The target was bacterial O-succinylbenzoic acid–CoA ligase.

Target sequence: MHSDFRLNGVSYDRDHLLSYAHELSNEKQEYLSELGRFILDWFSDDPDLVLQTSGSTGKPTQILAPKTMLSASAMTTIKAFNLQPKQQALLCLPVRHIAGKMMLIRALLAGLWIDIIEPTATLGVSKTYDFTAMTPHQLHNSIDHIDQFKQIIVGGAPVDDSLRAAVKGHASRIFSTYGMTETYSHVALQNLSKGERQYTAVGDVTFYMQGDALVVHAPHIGIEKLITTDCVDLISPTEFVWRGRSDYVINSGGIKLHPEQIEKVLSAVISVPFFVFGKPDKQLGQSLSIVFEGQAPNQIKRIISKLDTLSRYEKPKDYFVLSHFVRANGKILRHQTLQTIDFS

Starting minibinder sequence: KTKAEKLAELAQELKEEIEQFFDKLGKMQRVFEDDLDEILNSDDDLSEEEIEEKIKDAQLEYIEAQKAVIEQNVPHIYNKYTINAMFILRQ

This is the structural model for those sequences.
């Protein structure tokens, strides 16, 4: 623990911080009791933490994370953002998730003055901060007050084009993050304030491919070869453009389509929740299809047919509507949602 | 696996990806040819000007789609296989 570290304005030594963590563990508010338990786990004699992956299918997996590797990942971020002792940080994410844990670990190692608030979609803060981590939803709700935050990292969900446009050109340095629980934190950053399309490696990270999937080589955090489910276009060994997930790829008549790229374009003309998928098809193998929650926008088929930002092959052939999408933790479970569609 | 075996596998992957790229271009050409045939053999009461406009629109769509596929795939193939080869050789 860095000697300059403060939590909610209070300076602690180890024993006082552990005593406070015991008090927090008894709090009725979940974000406080989780914080208390995390602090106790971090300072315990166990060399590892148990982390859970969120899993896109709703099947979380456990990862045993060495505290030395979590510290190496935190130091990478501290260096990348030039975090200095006594800088103001905000923890507005649940510490049950790795993104929340890493904010506190960075503060402990760098001597940050970290404030902790309830992780809500709208952040009611009156002071300025040098560094914070947000979801895209929190970032969206913070646009009118974005100058309160000097540096922001954003993760946990895709950043749509509307949000990218809203944050571009601000004095605040705002980055989309690429990473996963297996990498403990981000291994690449995309500068949203500059409107970058590429992710650039952070730390001792290089990228290569296996098939269409990105492979991460990050020896500073103990990763020799991590094969991801992400499809990318490499620019260099340290730079890539993200295209989509390998398990979402649609193969229609021998043409490979990335739903996420199509959805990025369509989000400019569709305001209701939607996604694109491959419907089974005897001739094509899969037929490019779209599903809306609630109702389809007025004249949407005509509007999409006239888009010049999608090729003919990237325009949906079939249109569906569901009253409700299946969700977990605010994320659409595409495969489970599709099981509710009757294709007959 | 040896470096030589890894490089041989990479070469086979490159060949397959180049084949898939040309197959994609071929499918796009066949779709365009079908579009032209549909325009020229339509039972609709279209004027010569309407037919010419439909042909021009189909040609522009085909050219732009072909350009997009080439611009996306050619640099991707080059970078992927160059980077992967260099990673294998430096191991």
């Amino acid at each position: 623990m860095h000697s300059d570290f403060r939590l909610n304005g209070v300076s602690y030594d180890r024993d006082h911080l552990l005593s406070y963590a015991h008090e927090l563990s008894n709090e009725k508010q979940e974000y406080l009791s989780e914080l208390g338990r995390f602090i106790l786990d971090w300072f315990s004699d166990d060399p590892d933490l148990v982390l859970q992956t969120s899993g896109s299918t709703g099947k979380p997996t456990q990862i045993l994370a060495p505290k030395t590797m979590l510290s190496a990942s935190a130091m990478t971020t501290i260096k990348a953002f030039n975090l200095q002792p006594k800088q103001q940080a905000l923890l507005c994410l649940p510490v049950r998730h790795i993104a929340g844990k890493m904010m506190l670990i960075r503060a402990l190692l760098a001597g940050l003055w970290i404030d902790i608030i309830e992780p809500t979609a709208t952040l009611g803060v009156s002071k300025t901060y040098d560094f914070t981590a947000m979801t895209p939803h929190q970032l969206h709700n913070s646009i009118d007050h974005i100058d309160q935050f000097k540096q922001i990292i954003v993760g946990g969900a895709p950043v749509d084009d509307s949000l990218r446009a809203a944050v571009k050109g601000h004095a605040s340095r705002i980055f989309s993050t690429y990473g996963m629980t297996e990498t403990y934190s981000h291994v690449a950053l995309q500068n949203l304030s500059k409107g970058e399309r590429q992710y650039t490696a952070v730390g001792d990270v290089t990228f290569y491919m296996q098939g269409d999937a990105l492979v991460v080589h990050a020896p500073h955090i103990g990763i020799e070869k991590l094969i991801t489910t992400d499809c990318v276009d490499l620019i260099s060994p340290t730079e890539f453009v993200w295209r989509g997930r390998s398990d979402y790829v649609i193969n229609s008549g021998g043409i490979k389509l990335h739903p996420e790229q199509i959805e990025k374009v369509l989000s400019a003309v569709i305001s209701v929740p939607f996604f694109v998928f491959g419907k089974p098809d005897k001739q094509l193998g899969q037929s490019l299809s779209i599903v809306f929650e609630g109702q389809a926008p007025n004249q949407i088929k005509r509007i999409i047919s006239k888009l010049d930002t999608l090729s003919r092959y990237e325009k949906p052939k079939d249109y569906f509507v569901l009253s409700h999408f299946v969700r977990a933790n605010g994320k659409i479970l595409r495969h489970q949602t599709l099981q509710t569609i009757d294709f007959s | 696996k040896t470096k030589a075996e890894k490089l041989a596998e990479l070469a086979q992957e490159l060949k397959e990806e180049i084949e898939q790229f040309f197959d994609k271009l071929g499918k796009m050409q066949r779709v365009f040819e079908d579009d032209l045939d549909e325009i020229l053999n339509s039972d609709d009461d279209l004027s010569e000007e309407e037919i010419e406009e439909k042909i021009k629109d189909a040609q522009l769509e085909y050219i732009e789609a072909q350009k997009a596929v080439i611009e996306q795939n050619v640099p991707h193939i080059y970078n992927k296989y160059t980077i992967n080869a260099m990673f294998i050789l430096r191991q």

All structures and binding outcomes described here came from computation, not experiment.

The first mutant, E17A+K80L+I83Q, was made from the starting binder, which served as the template (the best design so far). Binder E17 lay near the like-charged target D212, K80 formed a salt bridge with D212 and contacted target M209 and G211, and I83 rested against target Y208, L234, S236 and P237. The predicted effect on binding was a large reduction. No reliable pose emerged, but losing the lysine's polar bonds or the isoleucine's nonpolar packing may have outweighed any relief of repulsion.

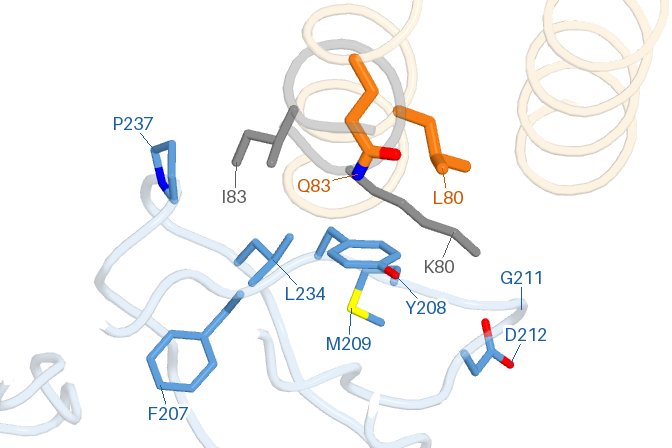
I83Q and K80L, overlaid on the template's pose near target Y208, M209, D212 and L234, with old side chains gray, new ones orange and target residues blue. Dashes in these pictures mark polar contacts in a single prediction; the description keeps to bonds found in a majority of the models.

N79R+I83G altered the same stretch of binder helix 2, where N79 hydrogen-bonded to the backbone of target L234. Upon these changes, the complex was predicted to form far less readily. The binder could not be placed with confidence. Glycine removes side-chain packing and destabilizes helices, and arginine may have been too long to replace the asparagine.

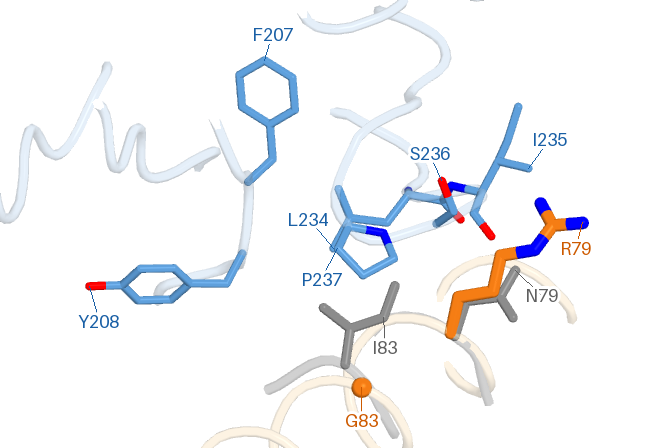
I83G and N79R, overlaid on the template's pose near target Y208, L234, I235 and P237.

K80L+I83K replaced the binder's salt bridge partner for target D212 and the isoleucine beside target Y208 and L234. Predicted affinity stood far below the template's, with no dependable pose. Putting a charge on a largely nonpolar patch was a plausible cause, though inseparable from the loss of K80.

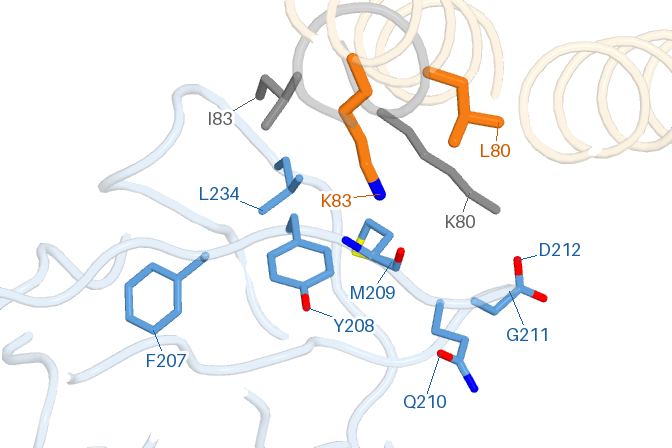
I83K and K80L, overlaid on the template's pose near target Y208, M209, D212 and L234.

In M28H+E61D, the original M28 of binder helix 1 lay against target Y313, while E61 of helix 2 only grazed target R312. The computed verdict was an improved binder, and this mutant became the template. The pose shifted: H28 hydrogen-bonded to the backbone of target G253 and packed against G253 and I255, while D61 formed a salt bridge with R312. Binder V31 moved from R312 and Y313 to target Q283, and binder K27 lost its hydrogen bond to G253. Either new polar anchor could have explained the gain.

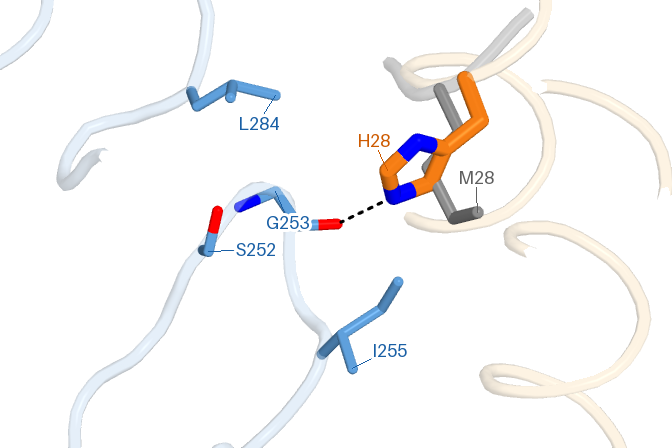
M28H near target S252, G253, I255 and L284, with the previous binder overlaid on the new pose.

A65F+N79Y changed a binder alanine that lightly brushed target I255 and Y313, and the asparagine bonded to the target L234 backbone. The mutant's predicted engagement with the target weakened. F65 packed against I255 and Y313, and Y79 against target L234 and I235, but the backbone hydrogen bond vanished and binder L60 left target R312. The added bulk apparently did not repay those losses.

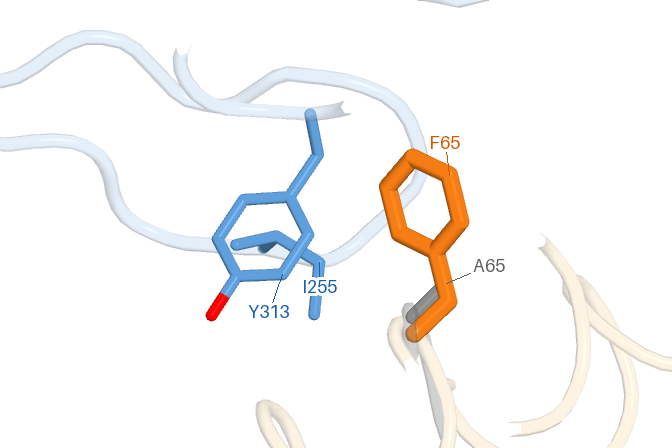
A65F beside target I255 and Y313.

K27H+A68I replaced binder K27, which touched target G253, and A68, which sat against target I255 and Y313. Carrying both changes, the binder was predicted to bind about as well as the template, which was kept. Both new residues retained the old partners. Contacts gained around target R312 and Y313 may have been offset by losses that included those at target Q283.

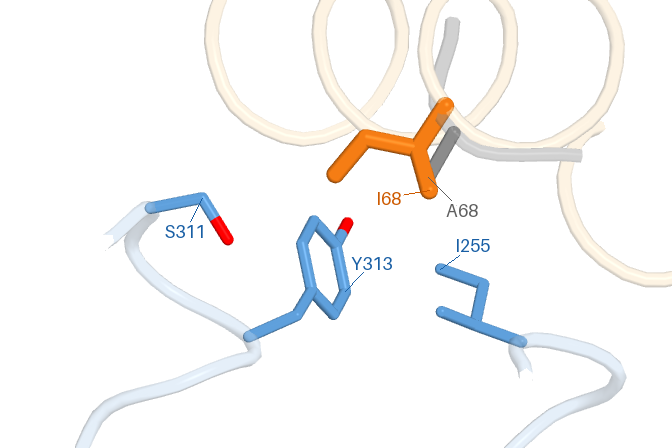
A68I beside target I255, S311 and Y313.

L60V+N84M altered binder L60, which leaned on target R312, and N84, which touched target Y208 and hydrogen-bonded to the M209 backbone. The effect on modelled binding was a large reduction, and no trustworthy pose resulted. Methionine cannot reproduce the amide's hydrogen bonding, and valine is shorter than leucine and less suited to a helix, so either could have contributed.

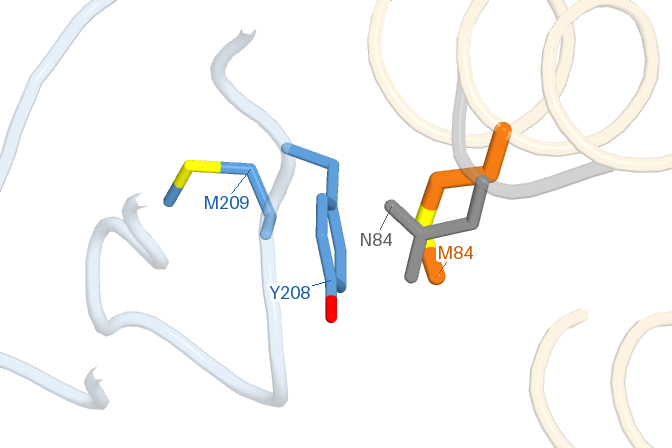
N84M beside target Y208 and M209.

H28L+D61Q+V69F replaced the binder histidine bonded to target G253, the aspartate paired with target R312, and a valine resting on target I255. With these changes, the complex was expected to form much less readily. Without a credible pose the cause remained uncertain, but the histidine's hydrogen bond and the aspartate's charge were both removed, and phenylalanine may have crowded I255.

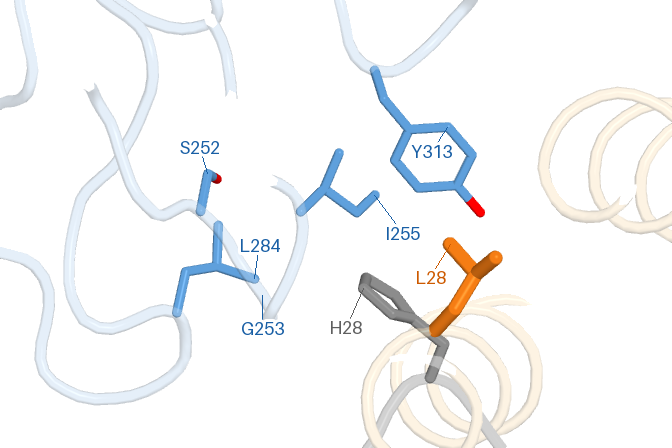
H28L beside target S252, G253, I255, L284 and Y313.

K27S+H28Y changed neighbouring binder residues that both contacted target G253. Predicted affinity stood about level with that of the template, which was retained. S27 hydrogen-bonded to the target Q283 backbone, while Y28 bonded to the backbone and side chain of target S252 and packed against G253, I255 and L284. Tyrosine seemed able to fill the histidine's role as a ring with a polar group.

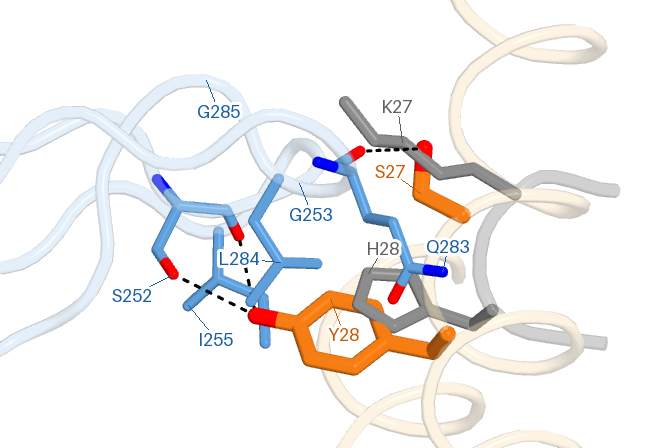
H28Y and K27S beside target S252, G253, I255, Q283 and L284.

M86F+F87H lay near the binder's C-terminus, where M86 touched target P237 and F87 touched target Y208 and H217. The computed verdict was a roughly equivalent binder, and neither change was carried forward. F86 made no persistent contact and H87 kept only Y208, suggesting that the lost contacts at this edge contributed little.

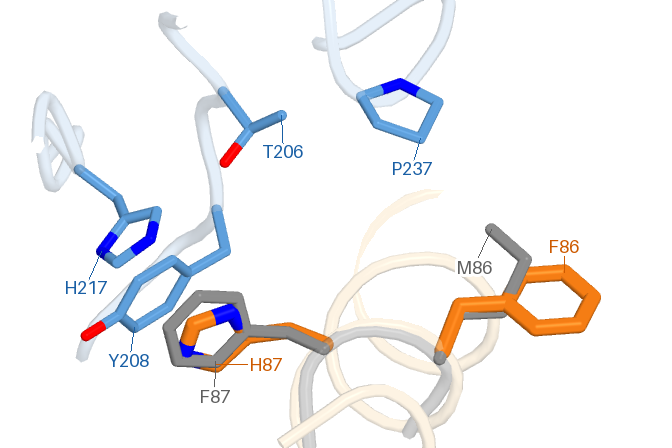
F87H and M86F near target T206, Y208, H217 and P237.

N84L+F87Q replaced the binder asparagine bonded to the target M209 backbone and the ring lying against target Y208 and H217. Engagement with the target was predicted to weaken. L84 scarcely reached Y208, Q87 had no stable partner, and binder N79 lost its hydrogen bond to target L234. Removing the amide and the ring together probably loosened this end of helix 2.

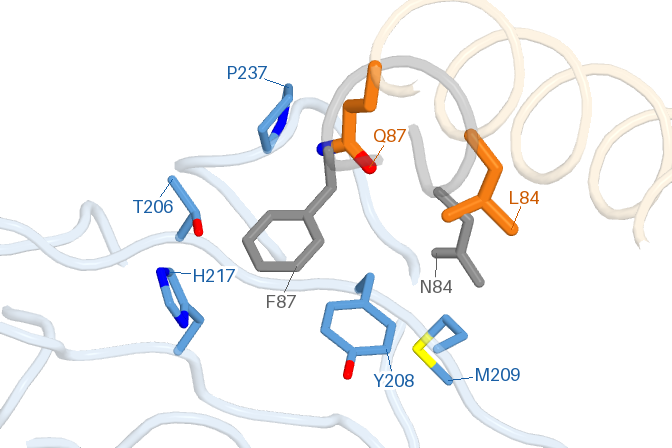
F87Q and N84L near target Y208, M209 and H217.

In D37E+Q72I+F87Y, binder D37 had no lasting target contact, Q72 touched target I255 and K256 and bonded to the K256 backbone, and F87 met target Y208 and H217. Carrying these changes, the binder was predicted to be far weaker than the template. No reliable pose was available to explain the result or to identify the change responsible.

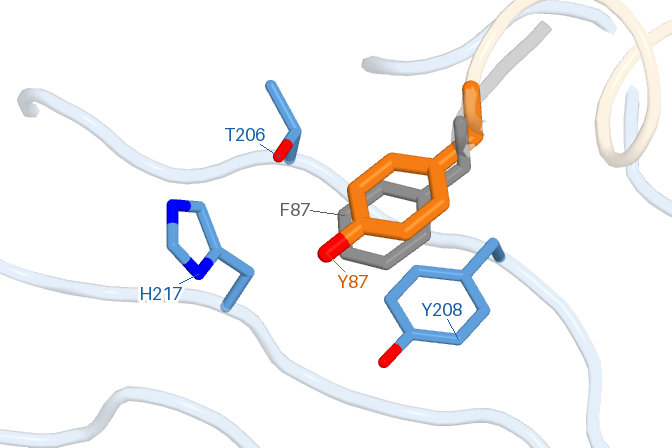
F87Y beside target T206, Y208 and H217.

K27N+I83V shortened the binder lysine next to target G253 and the isoleucine on target Y208, L234, S236 and P237. The predicted effect on binding was essentially neutral, and the template stayed. V83 kept the isoleucine's partners, while N27 hydrogen-bonded to the target Q283 backbone. Position 83 thus appeared to tolerate a smaller nonpolar residue.

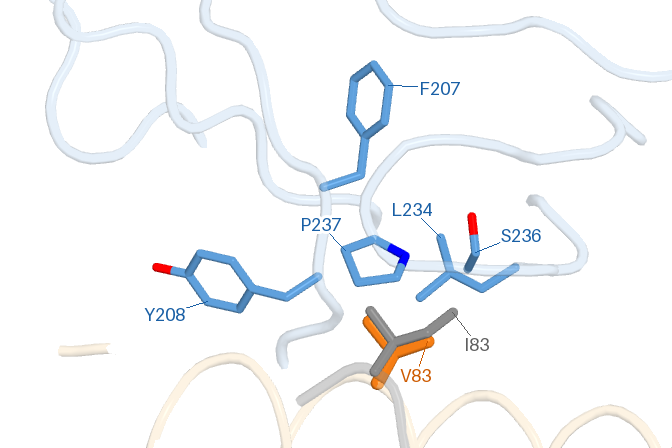
I83V beside target Y208, L234, S236 and P237.

D61P+E64V+A68R altered binder D61 and E64, which held target R312 through a salt bridge and a bond to its backbone respectively, and A68, which faced target I255 and Y313. The modelled complex formed far less readily, with no settled pose. Removing acids and adding an arginine near R312 was probably electrostatically unfavorable, and proline may have distorted helix 2.

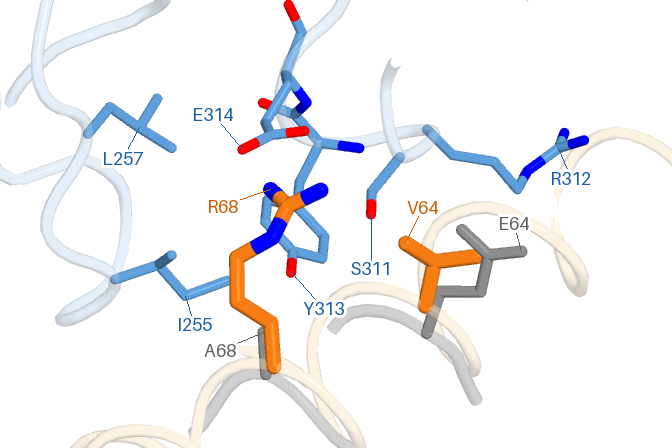
A68R and E64V, overlaid on the template's pose near target I255, R312 and Y313.

V31N+I83F+F87V changed nonpolar binder residues: V31 against target Q283, I83 on the patch around target L234, and F87 against target Y208 and H217. Computed affinity fell far below the template's, and the binder's placement was uncertain. Phenylalanine may have been too large for position 83, although lost packing at 31 or 87 could also have mattered.

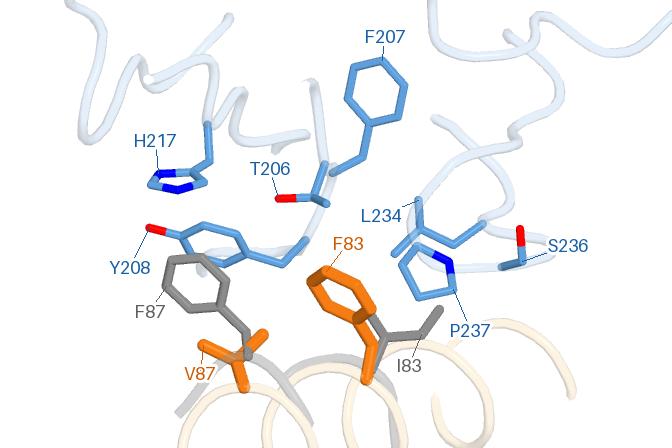
I83F and F87V, overlaid on the template's pose near target Y208, H217, L234 and P237.

K24N+Q72I+I83A replaced binder K24, which touched target G254, Q72, which contacted target I255 and K256, and I83 on the target L234 patch. The computed verdict was a greatly improved binder, which became the template. N24 packed against target G253 and G254, I72 against I255, and A83 against target L234 and P237. Binder N73 gained a hydrogen bond to the G254 backbone, and binder H28 and V31 reached target L284. Smaller side chains and a nonpolar partner for I255 may have let the helices seat better, but no change was tested alone. Q72I had also appeared in a far weaker predicted binder, so the accompanying changes evidently mattered.

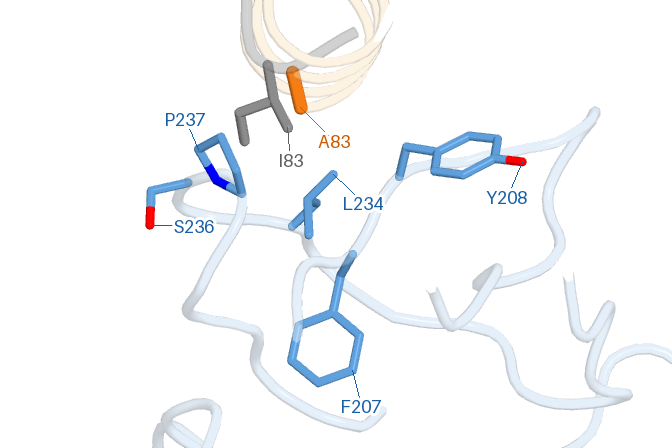
I83A beside target Y208, L234, S236 and P237.

The best design overall carried K24N+M28H+E61D+Q72I+I83A. It was predicted to bind far better than the starting binder, with a confidently modelled interface.

Final sequence: KTKAEKLAELAQELKEEIEQFFDNLGKHQRVFEDDLDEILNSDDDLSEEEIEEKIKDAQLDYIEAQKAVIEINVPHIYNKYTANAMFILRQ

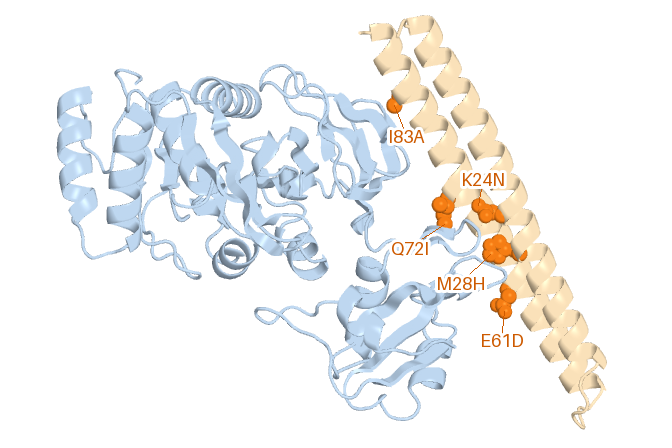
The final complex, with the target pale blue, the binder pale orange and side chains that differ from the start shown as orange spheres.

The predictions favored a binder that engaged three areas of the target. Around target G253–I255 and L284, they favored a hydrogen-bonding ring at binder position 28 (histidine, or comparably tyrosine), asparagines at 24 and 73, and aliphatic residues at 31, 68, 69 and 72. Binder position 27 accepted several polar residues. At target R312, they favored acidic binder residues at 57, 61 and 64, supported by L60. Along target Y208, M209 and L234–P237, they favored binder N79, K80 and N84 for hydrogen bonds to the target backbone, a small aliphatic residue at 83, and phenylalanine or histidine at 87.

The features to avoid were inferred from combined changes. Predicted binding fell in mutants that replaced binder N79, K80 or N84, removed the acids facing target R312, or put glycine, glutamine, lysine or phenylalanine at binder position 83. It also fell in those that gave helix 2 a proline, an arginine at 68, or a phenylalanine at 65 or 69.